Designing an antibody Fv against a single-stranded DNA-binding protein

The target was the single-stranded DNA-binding protein from Enterobacterales: MKTITGRITKTPKRIKTQTGKVMAVVTIQVETDKRTPYPLCVVGFDLLALELMLCQFGQRVSVTGSTGFHGGYQIKAAAIQHLV

The starting Fv, numbered sequentially along each chain, was: VH: QVQLVQSGAEVKKPGSSVKVSCKASGGTSNFYAISWVRQAPGQGLEWMGWINVSTGAKNYAQKFQGRVIITADESSNTAYMELNSLKSEDTAVYYCAKGEDDKNDEDGYFTFDNLAIWGQGTMVTVSS VL: DIVLTQTPLSLPVSLGDQASISCRSSQSLVDDDGDIYLHWYLQKPGQSPKLLIYKVSNRYSGVPDRFSGSGSGTDFTLKISRVEAEDLGVYFCSQTYEPSYVTFGAGTKLELK

Co-folded model of the target and the binder:
Amino acid sequence: MKTITGRITKTPKRIKTQTGKVMAVVTIQVETDKRTPYPLCVVGFDLLALELMLCQFGQRVSVTGSTGFHGGYQIKAAAIQHLV
Amino acid sequence: QVQLVQSGAEVKKPGSSVKVSCKASGGTSNFYAISWVRQAPGQGLEWMGWINVSTGAKNYAQKFQGRVIITADESSNTAYMELNSLKSEDTAVYYCAKGEDDKNDEDGYFTFDNLAIWGQGTMVTVSS
Amino acid sequence: DIVLTQTPLSLPVSLGDQASISCRSSQSLVDDDGDIYLHWYLQKPGQSPKLLIYKVSNRYSGVPDRFSGSGSGTDFTLKISRVEAEDLGVYFCSQTYEPSYVTFGAGTKLELK
């Protein structure tokens, strides 16, 4: 599990799934002291997908999730929190 | 089975631009990224950047910042790489590549971040 | 930036030999969950690269068991127990640990003596 902070740079998008699960994705620009900011896709399922669909461009968020085999450009969210 | 088919070879003059296409077919995932990788004759592999075809999220290698434009058309499952201000050292084979879908992912939507699937390559020759 | 250093750059062999190729990373490729983002590719002459080993030691579908990968942290090894003619080509290590970024090693050419 990783926790990252970033700003929403693309509006939420519903993704059609093969299993019928509700899936949504937002794109964030990750902010960190360790390197230049970078884009990352935040993926959420079911209730978390509905929470992601409420995100707006420019909102600052904290995402806790797993990268597993999908590291590099995406994170599977377990939680999202809006920041001021 | 997923296949990546690229546009044909191109011969370009210095200072011009090239746009290479990469069409994904046979795929089942609606959420994936395409990477672009080039290889100059006799040289190693050089990652240029990626784009998520579904969201348009993208990142470029620092070496290509300002010269490369990577785009995608989700409806046609096609990614594009445009390289501007071409120089002779840009002569290379340009590949697109993607990860294979994770068949063991219970959600069925993630792809591996390794590059399991490669296009056939597009030779771009820059000569005066 | 993560730098991958491969040794040797050229590895002459006879068919049937054991071959060993090294890849060293300038920083650890291990994430907080213990996953290690180091992969191996083979490019045969005139062909696109092909995924051989992912996440250090997992053989990709169709890869013979004479190929094995090992390592931890920063030092990684690809071994071929008995080299066959189809194994000749250039081997690249690659990392996907750095978020939103991919790096390749310079390559190791496996060739006949």
């Amino acid at each position: 599990m990783k926790t990252i902070t970033g700003r929403i740079t693309k509006t939420p998008k519903r993704i059609k799934t093969q299993t019928g699960k509700v899936m949504a994705v937002v794109t964030i620009q990750v902010e960190t002291d360790k390197r230049t900011p970078y884009p990352l896709c935040v993926v959420g399922f079911d209730l978390l997908a509905l929470e992601l669909m409420l995100c707006q461009f420019g909102q600052r968020v904290s995402v806790t999730g797993s990268t597993g085999f999908h590291g590099g450009y995406q994170i599977k969210a377990a939680a999202i929190q809006h920041l001021v | 089975q997923v296949q990546l088919v690229q546009s044909g070879a191109e011969v370009k003059k210095p200072g011009s631009s090239v746009k290479v296409s990469c069409k994904a077919s046979g795929g089942t995932s609606n959420f994936y990224a395409i990477s672009w990788v080039r290889q100059a004759p006799g040289q190693g592999l050089e990652w240029m950047g990626w784009i998520n075809v579904s969201t348009g999220a993208k990142n470029y290698a620092q070496k290509f910042q300002g010269r490369v434009i990577i785009t995608a058309d989700e409806s046609s499952n096609t990614a594009y790489m445009e390289l501007n201000s071409l120089k002779s050292e840009d002569t290379a084979v340009y590949y697109c590549a993607k990860g294979e879908d994770d068949k063991n992912d219970e959600d069925g939507y993630f792809t591996f971040d390794n590059l399991a699937i490669w296009g056939q390559g597009t030779m771009v020759t820059v000569s005066s | 930036d993560i730098v991958l250093t491969q040794t040797p750059l050229s590895l002459p062999v006879s068919l049937g030999d054991q071959a060993s190729i090294s890849c060293r990373s300038s920083q650890s490729l291990v994430d907080d969950d213990g996953d290690i983002y180091l992969h191996w590719y083979l490019q045969k002459p005139g062909q696109s690269p092909k995924l051989l080993i992912y996440k250090v030691s997992n053989r990709y579908s169709g890869v013979p068991d004479r190929f094995s990968g090992s390592g931890s942290g920063t030092d990684f090894t690809l071994k071929i127990s008995r080299v066959e003619a189809e194994d000749l080509g250039v081997y690249f290590c690659s990392q996907t640990y750095e978020p939103s970024y991919v790096t390749f090693g310079a390559g190791t050419k496996l060739e006949l003596k």

All structures and outcomes here were computed rather than measured, so read every binding effect as a prediction.

Design 1 combined H:W50L, H:N59Y and H:D107N (H: and L: mark the antibody's heavy and light chains; unprefixed residues are the target's). H:Trp50 had touched Tyr73 and H:Asn59 Pro39, while H:Asp107 in CDR-H3 met Phe45 and formed salt bridges with Lys21 and Lys76. The modelled interface deteriorated sharply. H:Tyr59 gained a hydrogen bond to the Pro39 backbone, but H:Asn107 kept only Phe45. Losing the salt bridges with little in return may have contributed.

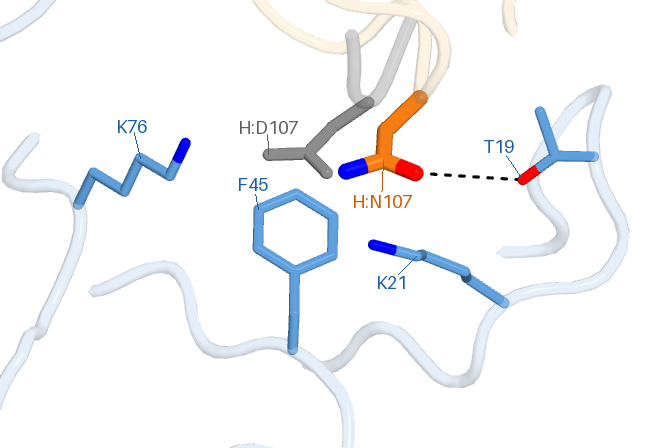
H:D107N near Lys21, Phe45 and Lys76, with the old side chain gray, the new one orange and target residues blue. Here and below, any dashes link polar atoms that lie close in one sampled model; the description keeps to bonds found in a majority of the models.

Design 2 tried H:S54Y, H:D113N and L:D35T. The H:Ser54 backbone had hydrogen-bonded to Lys13, H:Asp113 lay against Gly71, and L:Asp35 grazed Gly68. Predicted binding was much weaker. H:Tyr54 touched Lys13 without that bond, and H:Phe31 lost Met23 and Cys41, so the added bulk may have disturbed the neighbouring loop.

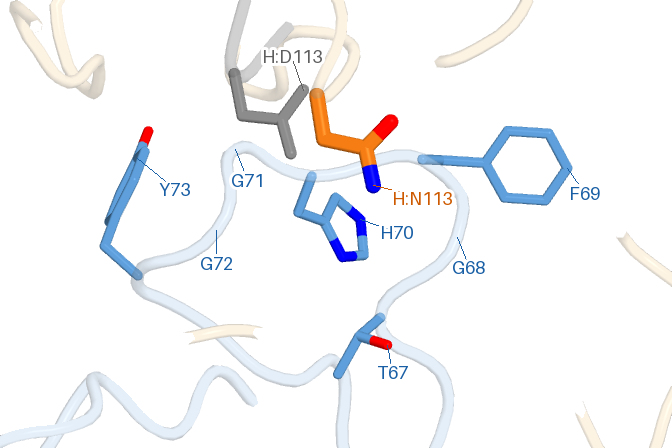
H:D113N beside the target loop from Thr67 to Tyr73.

Design 3 made H:D107E and H:D113E, lengthening the acids by Lys21 and Gly71, plus L:P99A, where proline had contacted Arg35 and Tyr38. The set was predicted to diminish binding. H:Glu113 reached His70 and Tyr73, but H:Glu107 formed no salt bridges and L:Ala99 hardly met the target, losses that probably outweighed the gain.

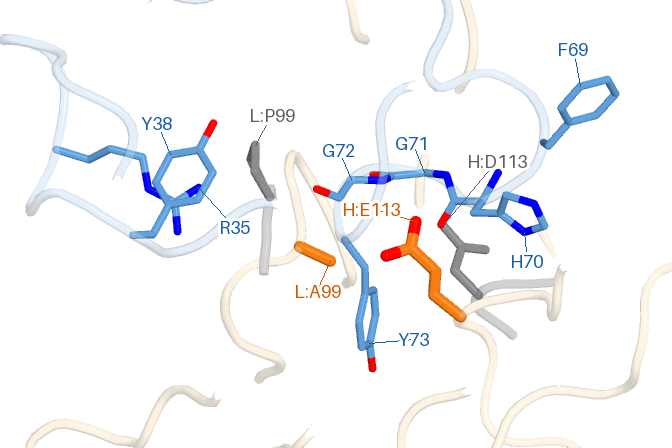
H:D113E and L:P99A with Arg35, Tyr38, Gly71 and Tyr73.

Design 4 introduced H:S54D by Lys13, H:Y109F and H:F112L. H:Tyr109 had covered Thr17 through Thr19 and Met23, and H:Phe112 rested on Phe69. The modelled interface deteriorated badly. H:Phe109 lacked tyrosine's hydrogen bond to Thr19, and H:Leu112 nearly lost Phe69, though no mutation's effect could be isolated.

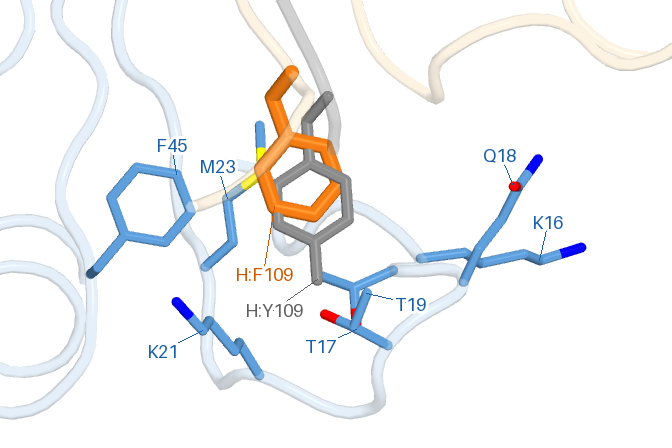
H:Y109F among Thr17, Thr19, Met23 and Phe45.

Design 5 carried H:N30I, H:T55V and L:P99L. H:Asn30 had hydrogen-bonded to the Lys16 backbone, H:Thr55 touched Val25, and L:Pro99 met Arg35 and Tyr38. This Fv was predicted to bind more tightly and became the current lead, carrying all three mutations forward. H:Ile30 settled against Ile15, H:Val55 kept Val25, and L:Leu99 spanned Tyr38, Leu40, Thr67 and Gly72. Together they probably buried more of the target's nonpolar surface.

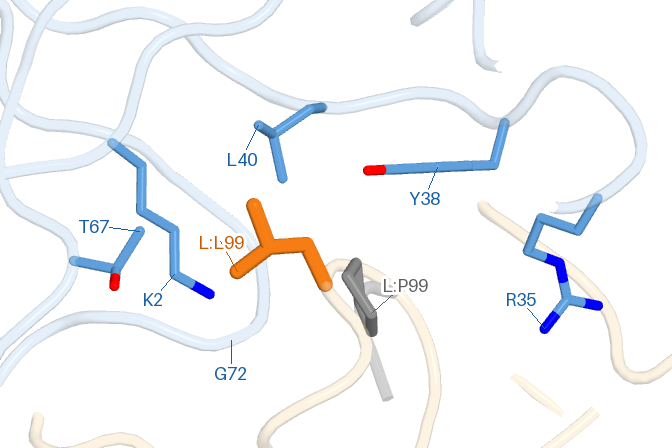
L:P99L with Tyr38, Leu40, Thr67 and Gly72.

Design 6 applied H:F31L, L:Y54L and L:Y97P. H:Phe31 in CDR-H1 had covered Ile15, Met23, Val25, Cys41, Val43 and Gln74; L:Tyr54 touched Phe69, and L:Tyr97 skimmed Lys2. Predicted binding diminished greatly. The complex could not be modelled reliably, leaving no contacts to explain why.

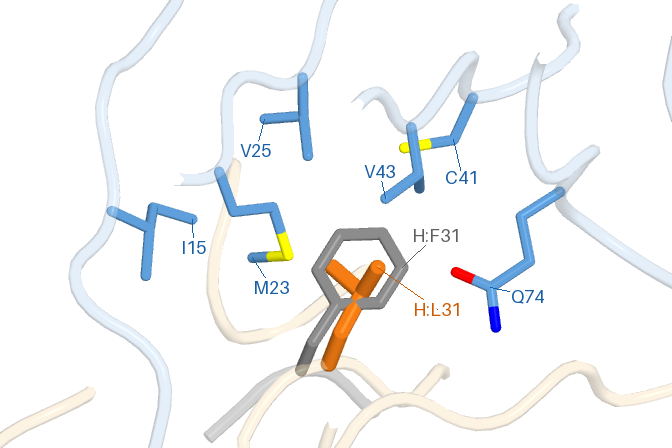
The H:F31L site by Ile15, Met23, Val25 and Val43.

Design 7 paired L:D35E, at the fringe near Gly68, with L:E98D, where glutamate had both lain against Arg35 and formed a salt bridge with it. The pair was predicted to bind far more weakly. L:Asp98 kept the bridge but not the packing, and H:Phe110 lost Phe45. Shorter reach may have mattered, although these changes hardly explained so large a drop.

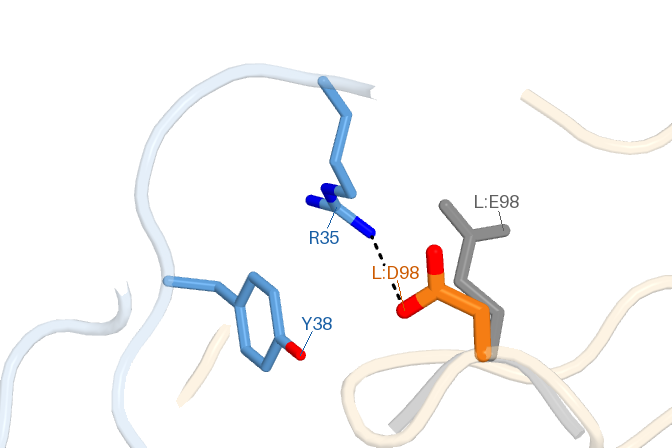
L:E98D next to Arg35 and Tyr38.

Design 8 used H:Y109F and L:D35T. In the current lead, H:Tyr109 touched Thr17, Met23 and Phe45, and L:Asp35 brushed Gly68. Predicted binding was essentially unchanged, and neither mutation was kept. H:Phe109 retained Met23 and Phe45, suggesting that the hydroxyl was dispensable here.

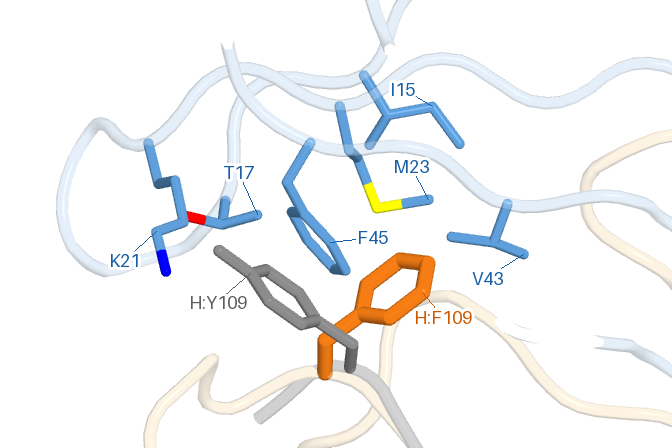
H:Y109F facing Thr17, Met23 and Phe45.

Design 9 exchanged two rings through H:F31I, on the hydrophobic patch around Val25, and H:F112N, on Phe69. The modelled interface deteriorated severely. H:Ile31 missed Cys41 and Gln74, and H:Asn112 only skimmed Gly68 through His70. Thinner packing at either site could have been responsible.

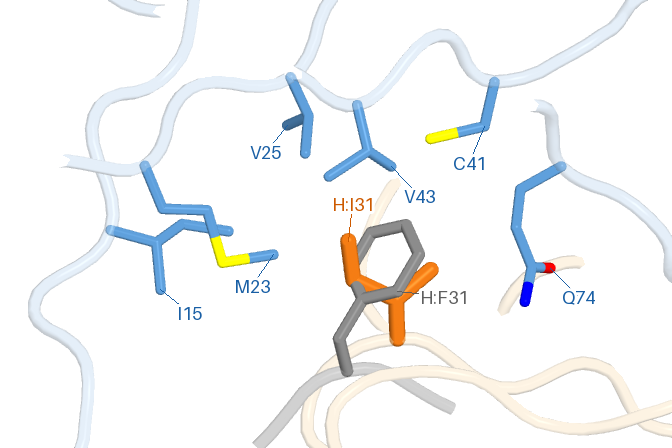
H:F31I over Met23, Val25, Cys41 and Gln74.

Design 10 brought in H:F112T, H:D113N and L:D32P. The heavy-chain residues had touched Phe69 and Gly71 respectively, while L:Asp32 grazed Met1 and Lys2. The modelled interface held steady, and the current lead stayed. H:Thr112 and H:Asn113 preserved their partners, so apparently neither the ring nor the charge was essential.

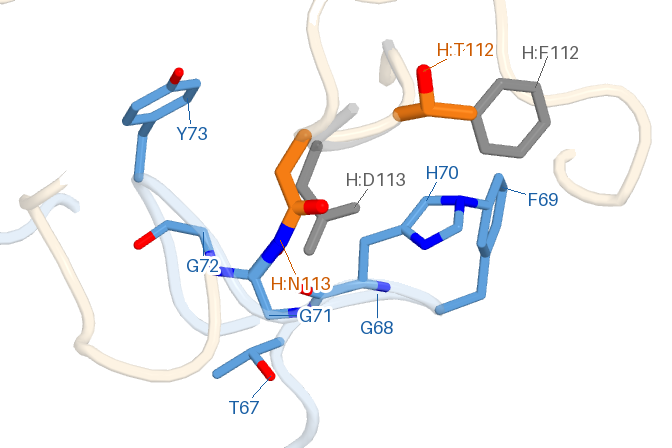
H:D113N and H:F112T along Phe69, His70 and Gly71.

Design 11 tested H:Y109W, by Thr17, Met23 and Phe45, with H:D113H, by Gly71. Predicted binding stayed about level, and neither was adopted. H:Trp109 kept only Thr17, whereas H:His113 reached Gly72, Tyr73 and Gln74, so loss and gain may have cancelled.

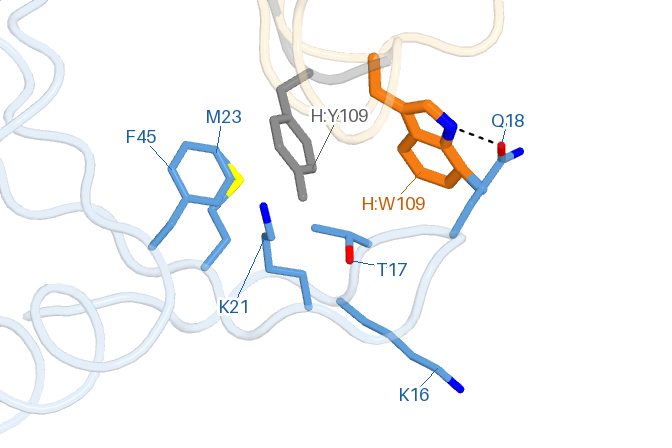
H:Y109W near Thr17, Met23 and Phe45.

Design 12 consisted of H:S35F and L:Y97W. H:Ser35 had hydrogen-bonded to Tyr73, and L:Tyr97 just reached Lys2. This version was predicted to bind more weakly. H:Phe35 touched Phe69 instead, and L:Trp97 found no lasting partner. Replacing a small polar partner of Tyr73 with a bulky ring was a plausible cost.

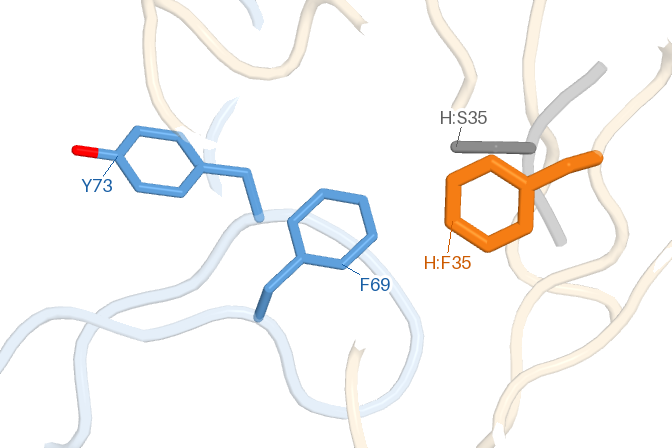
H:S35F with Phe69 and Tyr73.

Design 13 combined H:F31Y on the hydrophobic patch with L:L99P and L:S100P in CDR-L3. L:Leu99 had covered Tyr38, Leu40, Thr67 and Gly72, and L:Ser100 hydrogen-bonded to the Pro39 and Gly72 backbones. The mutations were predicted to diminish binding greatly. H:Tyr31 bonded to Gln74 but lost Ile15 and Cys41, and L:Pro99 kept only Gly72. L:Pro100, having neither hydroxyl nor backbone NH, lost both hydrogen bonds, probably adding to the damage.

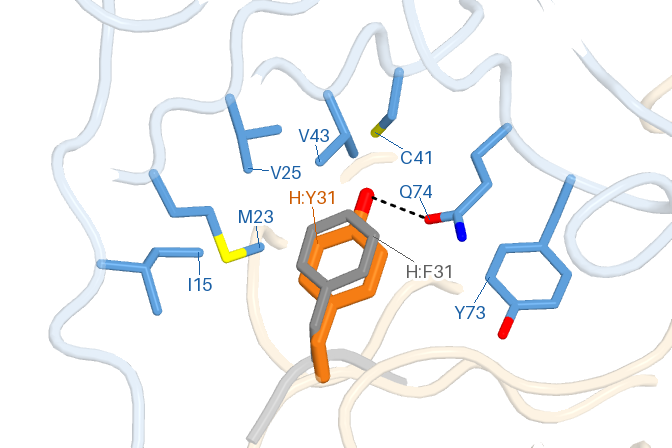
H:F31Y among Ile15, Val25, Cys41 and Gln74.

Design 14 made H:A57H, H:D113T and L:D35Y, whose predecessors sat against Thr27, against Gly71 and loosely by Gly68. The modelled interface deteriorated markedly. Yet all three gained contacts: H:His57 with Pro39 through Cys41, H:Thr113 with His70 and Tyr73, and L:Tyr35 with Phe69. H:Phe31 lost Cys41, perhaps through crowding, but the contacts did not clearly explain the result.

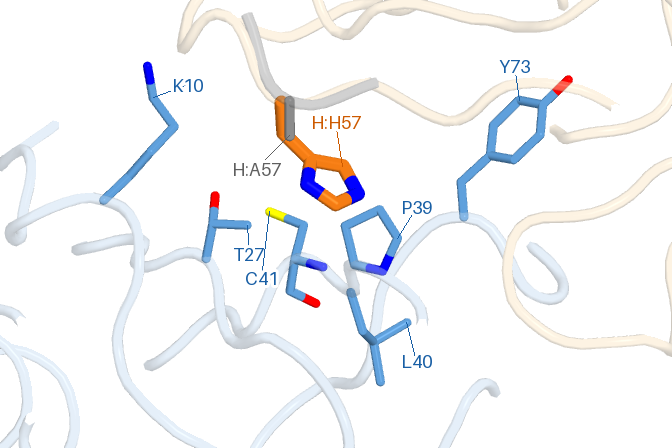
H:A57H beside Thr27, Pro39 and Cys41.

Design 15 paired H:D107Y with H:D113E. In the current lead, H:Asp107 touched Thr17, hydrogen-bonded to Thr19 and formed a salt bridge with Lys21; H:Asp113 touched Gly71. The pair was predicted to boost binding, and both joined the current lead. H:Tyr107 lay across Thr17, Lys21, Phe45 and Asp46, hydrogen-bonding to Asp46 and, backbone to backbone, to Gln18. H:Glu113 reached Gly72 and Tyr73 and bonded to Gln74. Broader packing and new hydrogen bonds apparently repaid the lost salt bridge, though neither mutation was tested alone.

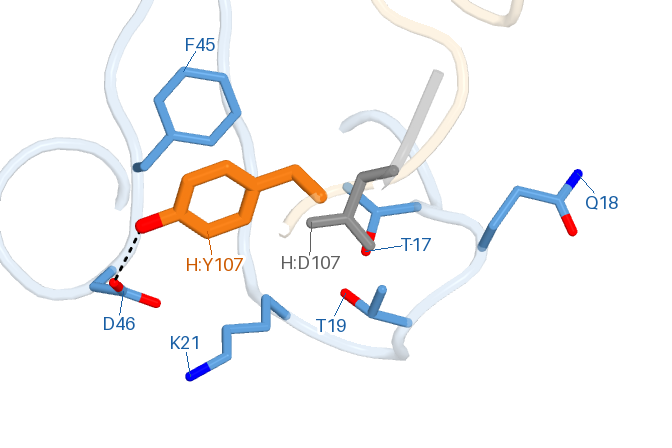
H:D107Y with Thr17, Lys21, Phe45 and Asp46.

Design 16 tried H:F31V on the hydrophobic patch, H:N59H by Pro39, and L:Y101L, where tyrosine had bonded to Arg35 and touched Tyr38. It was predicted to bind much more weakly. H:His59 added Tyr38, but H:Val31 lost Ile15 and Val43, and L:Leu101 scarcely reached Arg35. Both smaller side chains probably left gaps.

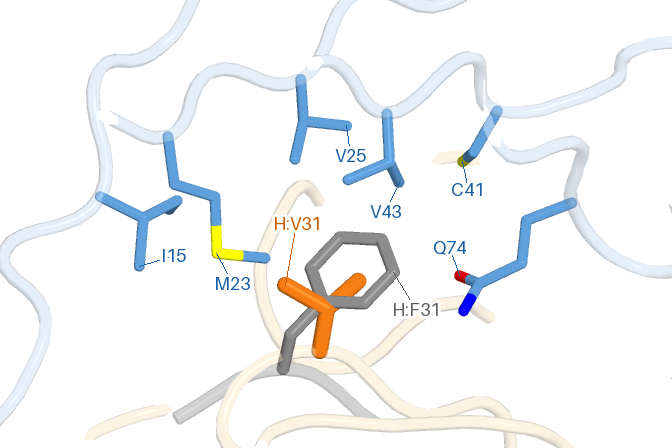
H:F31V over Ile15, Met23, Val25 and Val43.

Design 17 introduced H:N59W, again by Pro39, and L:D33M, where aspartate had hydrogen-bonded to the Met1 backbone. The modelled interface deteriorated. H:Trp59 added Tyr38, but L:Met33 touched Met1 without bonding, and CDR-H3 lost hydrogen bonds to Thr19 and Gln74. The extra packing seemingly could not replace those polar contacts.

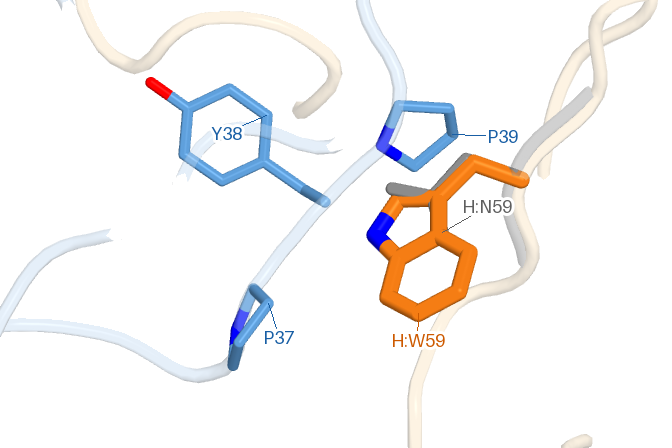
H:N59W next to Pro37, Tyr38 and Pro39.

Design 18 carried H:G108T, H:F112I and L:T96P. H:Gly108 had brushed Gln18 and Thr19, H:Phe112 now rested on Gly68, and L:Thr96 hydrogen-bonded to the His70 backbone. Much weaker binding was predicted. No dependable bound arrangement emerged, so loop strain from removing a glycine or adding a proline remained a guess.

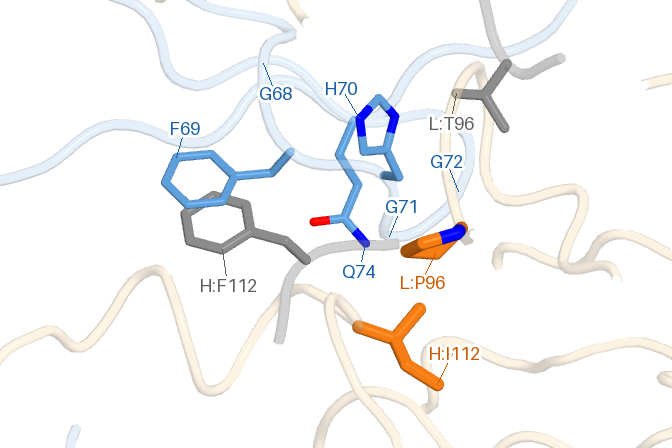
The H:F112I and L:T96P sites near Gly68, Phe69 and His70.

The best overall was design 15, carrying H:N30I, H:T55V, H:D107Y, H:D113E and L:P99L: VH: QVQLVQSGAEVKKPGSSVKVSCKASGGTSIFYAISWVRQAPGQGLEWMGWINVSVGAKNYAQKFQGRVIITADESSNTAYMELNSLKSEDTAVYYCAKGEDDKNDEYGYFTFENLAIWGQGTMVTVSS VL: DIVLTQTPLSLPVSLGDQASISCRSSQSLVDDDGDIYLHWYLQKPGQSPKLLIYKVSNRYSGVPDRFSGSGSGTDFTLKISRVEAEDLGVYFCSQTYELSYVTFGAGTKLELK

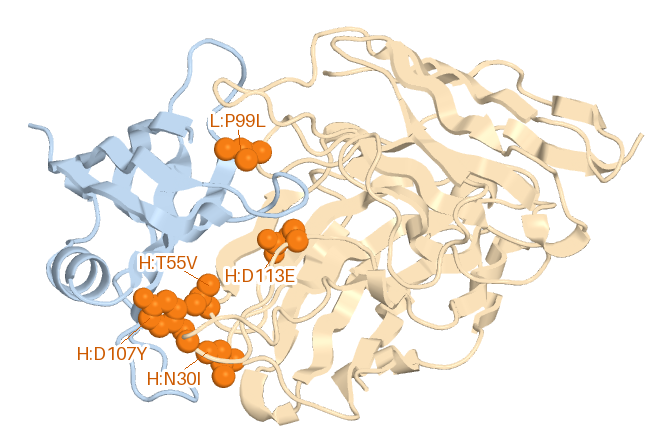
The final complex, with the target pale blue, the binder pale orange and side chains changed from the start as orange spheres.

For this target, the predictions favored nonpolar cover over Ile15, Met23, Val25 and Val43, supplied by H:Phe31 with H:Ile30 and H:Val55 alongside, and over Tyr38 and Leu40, supplied by L:Leu99. In CDR-H3 they favored a hydrogen-bonding aromatic at H:107, by Phe45 and Asp46, together with a polar side chain at H:113 long enough to reach Gln74. The best model also kept the small polar H:Ser35, L:Thr96 and L:Ser100 bonded to the loop from His70 to Tyr73, and L:Glu98 and L:Tyr101 on Arg35.

The predictions disfavored replacing H:Phe31, adding bulk at H:35, H:54, H:57 or H:59, and putting new prolines into CDR-L3. Because mutations always came in groups, these were trends rather than single-residue rules, and extra contacts alone did not guarantee tighter predicted binding.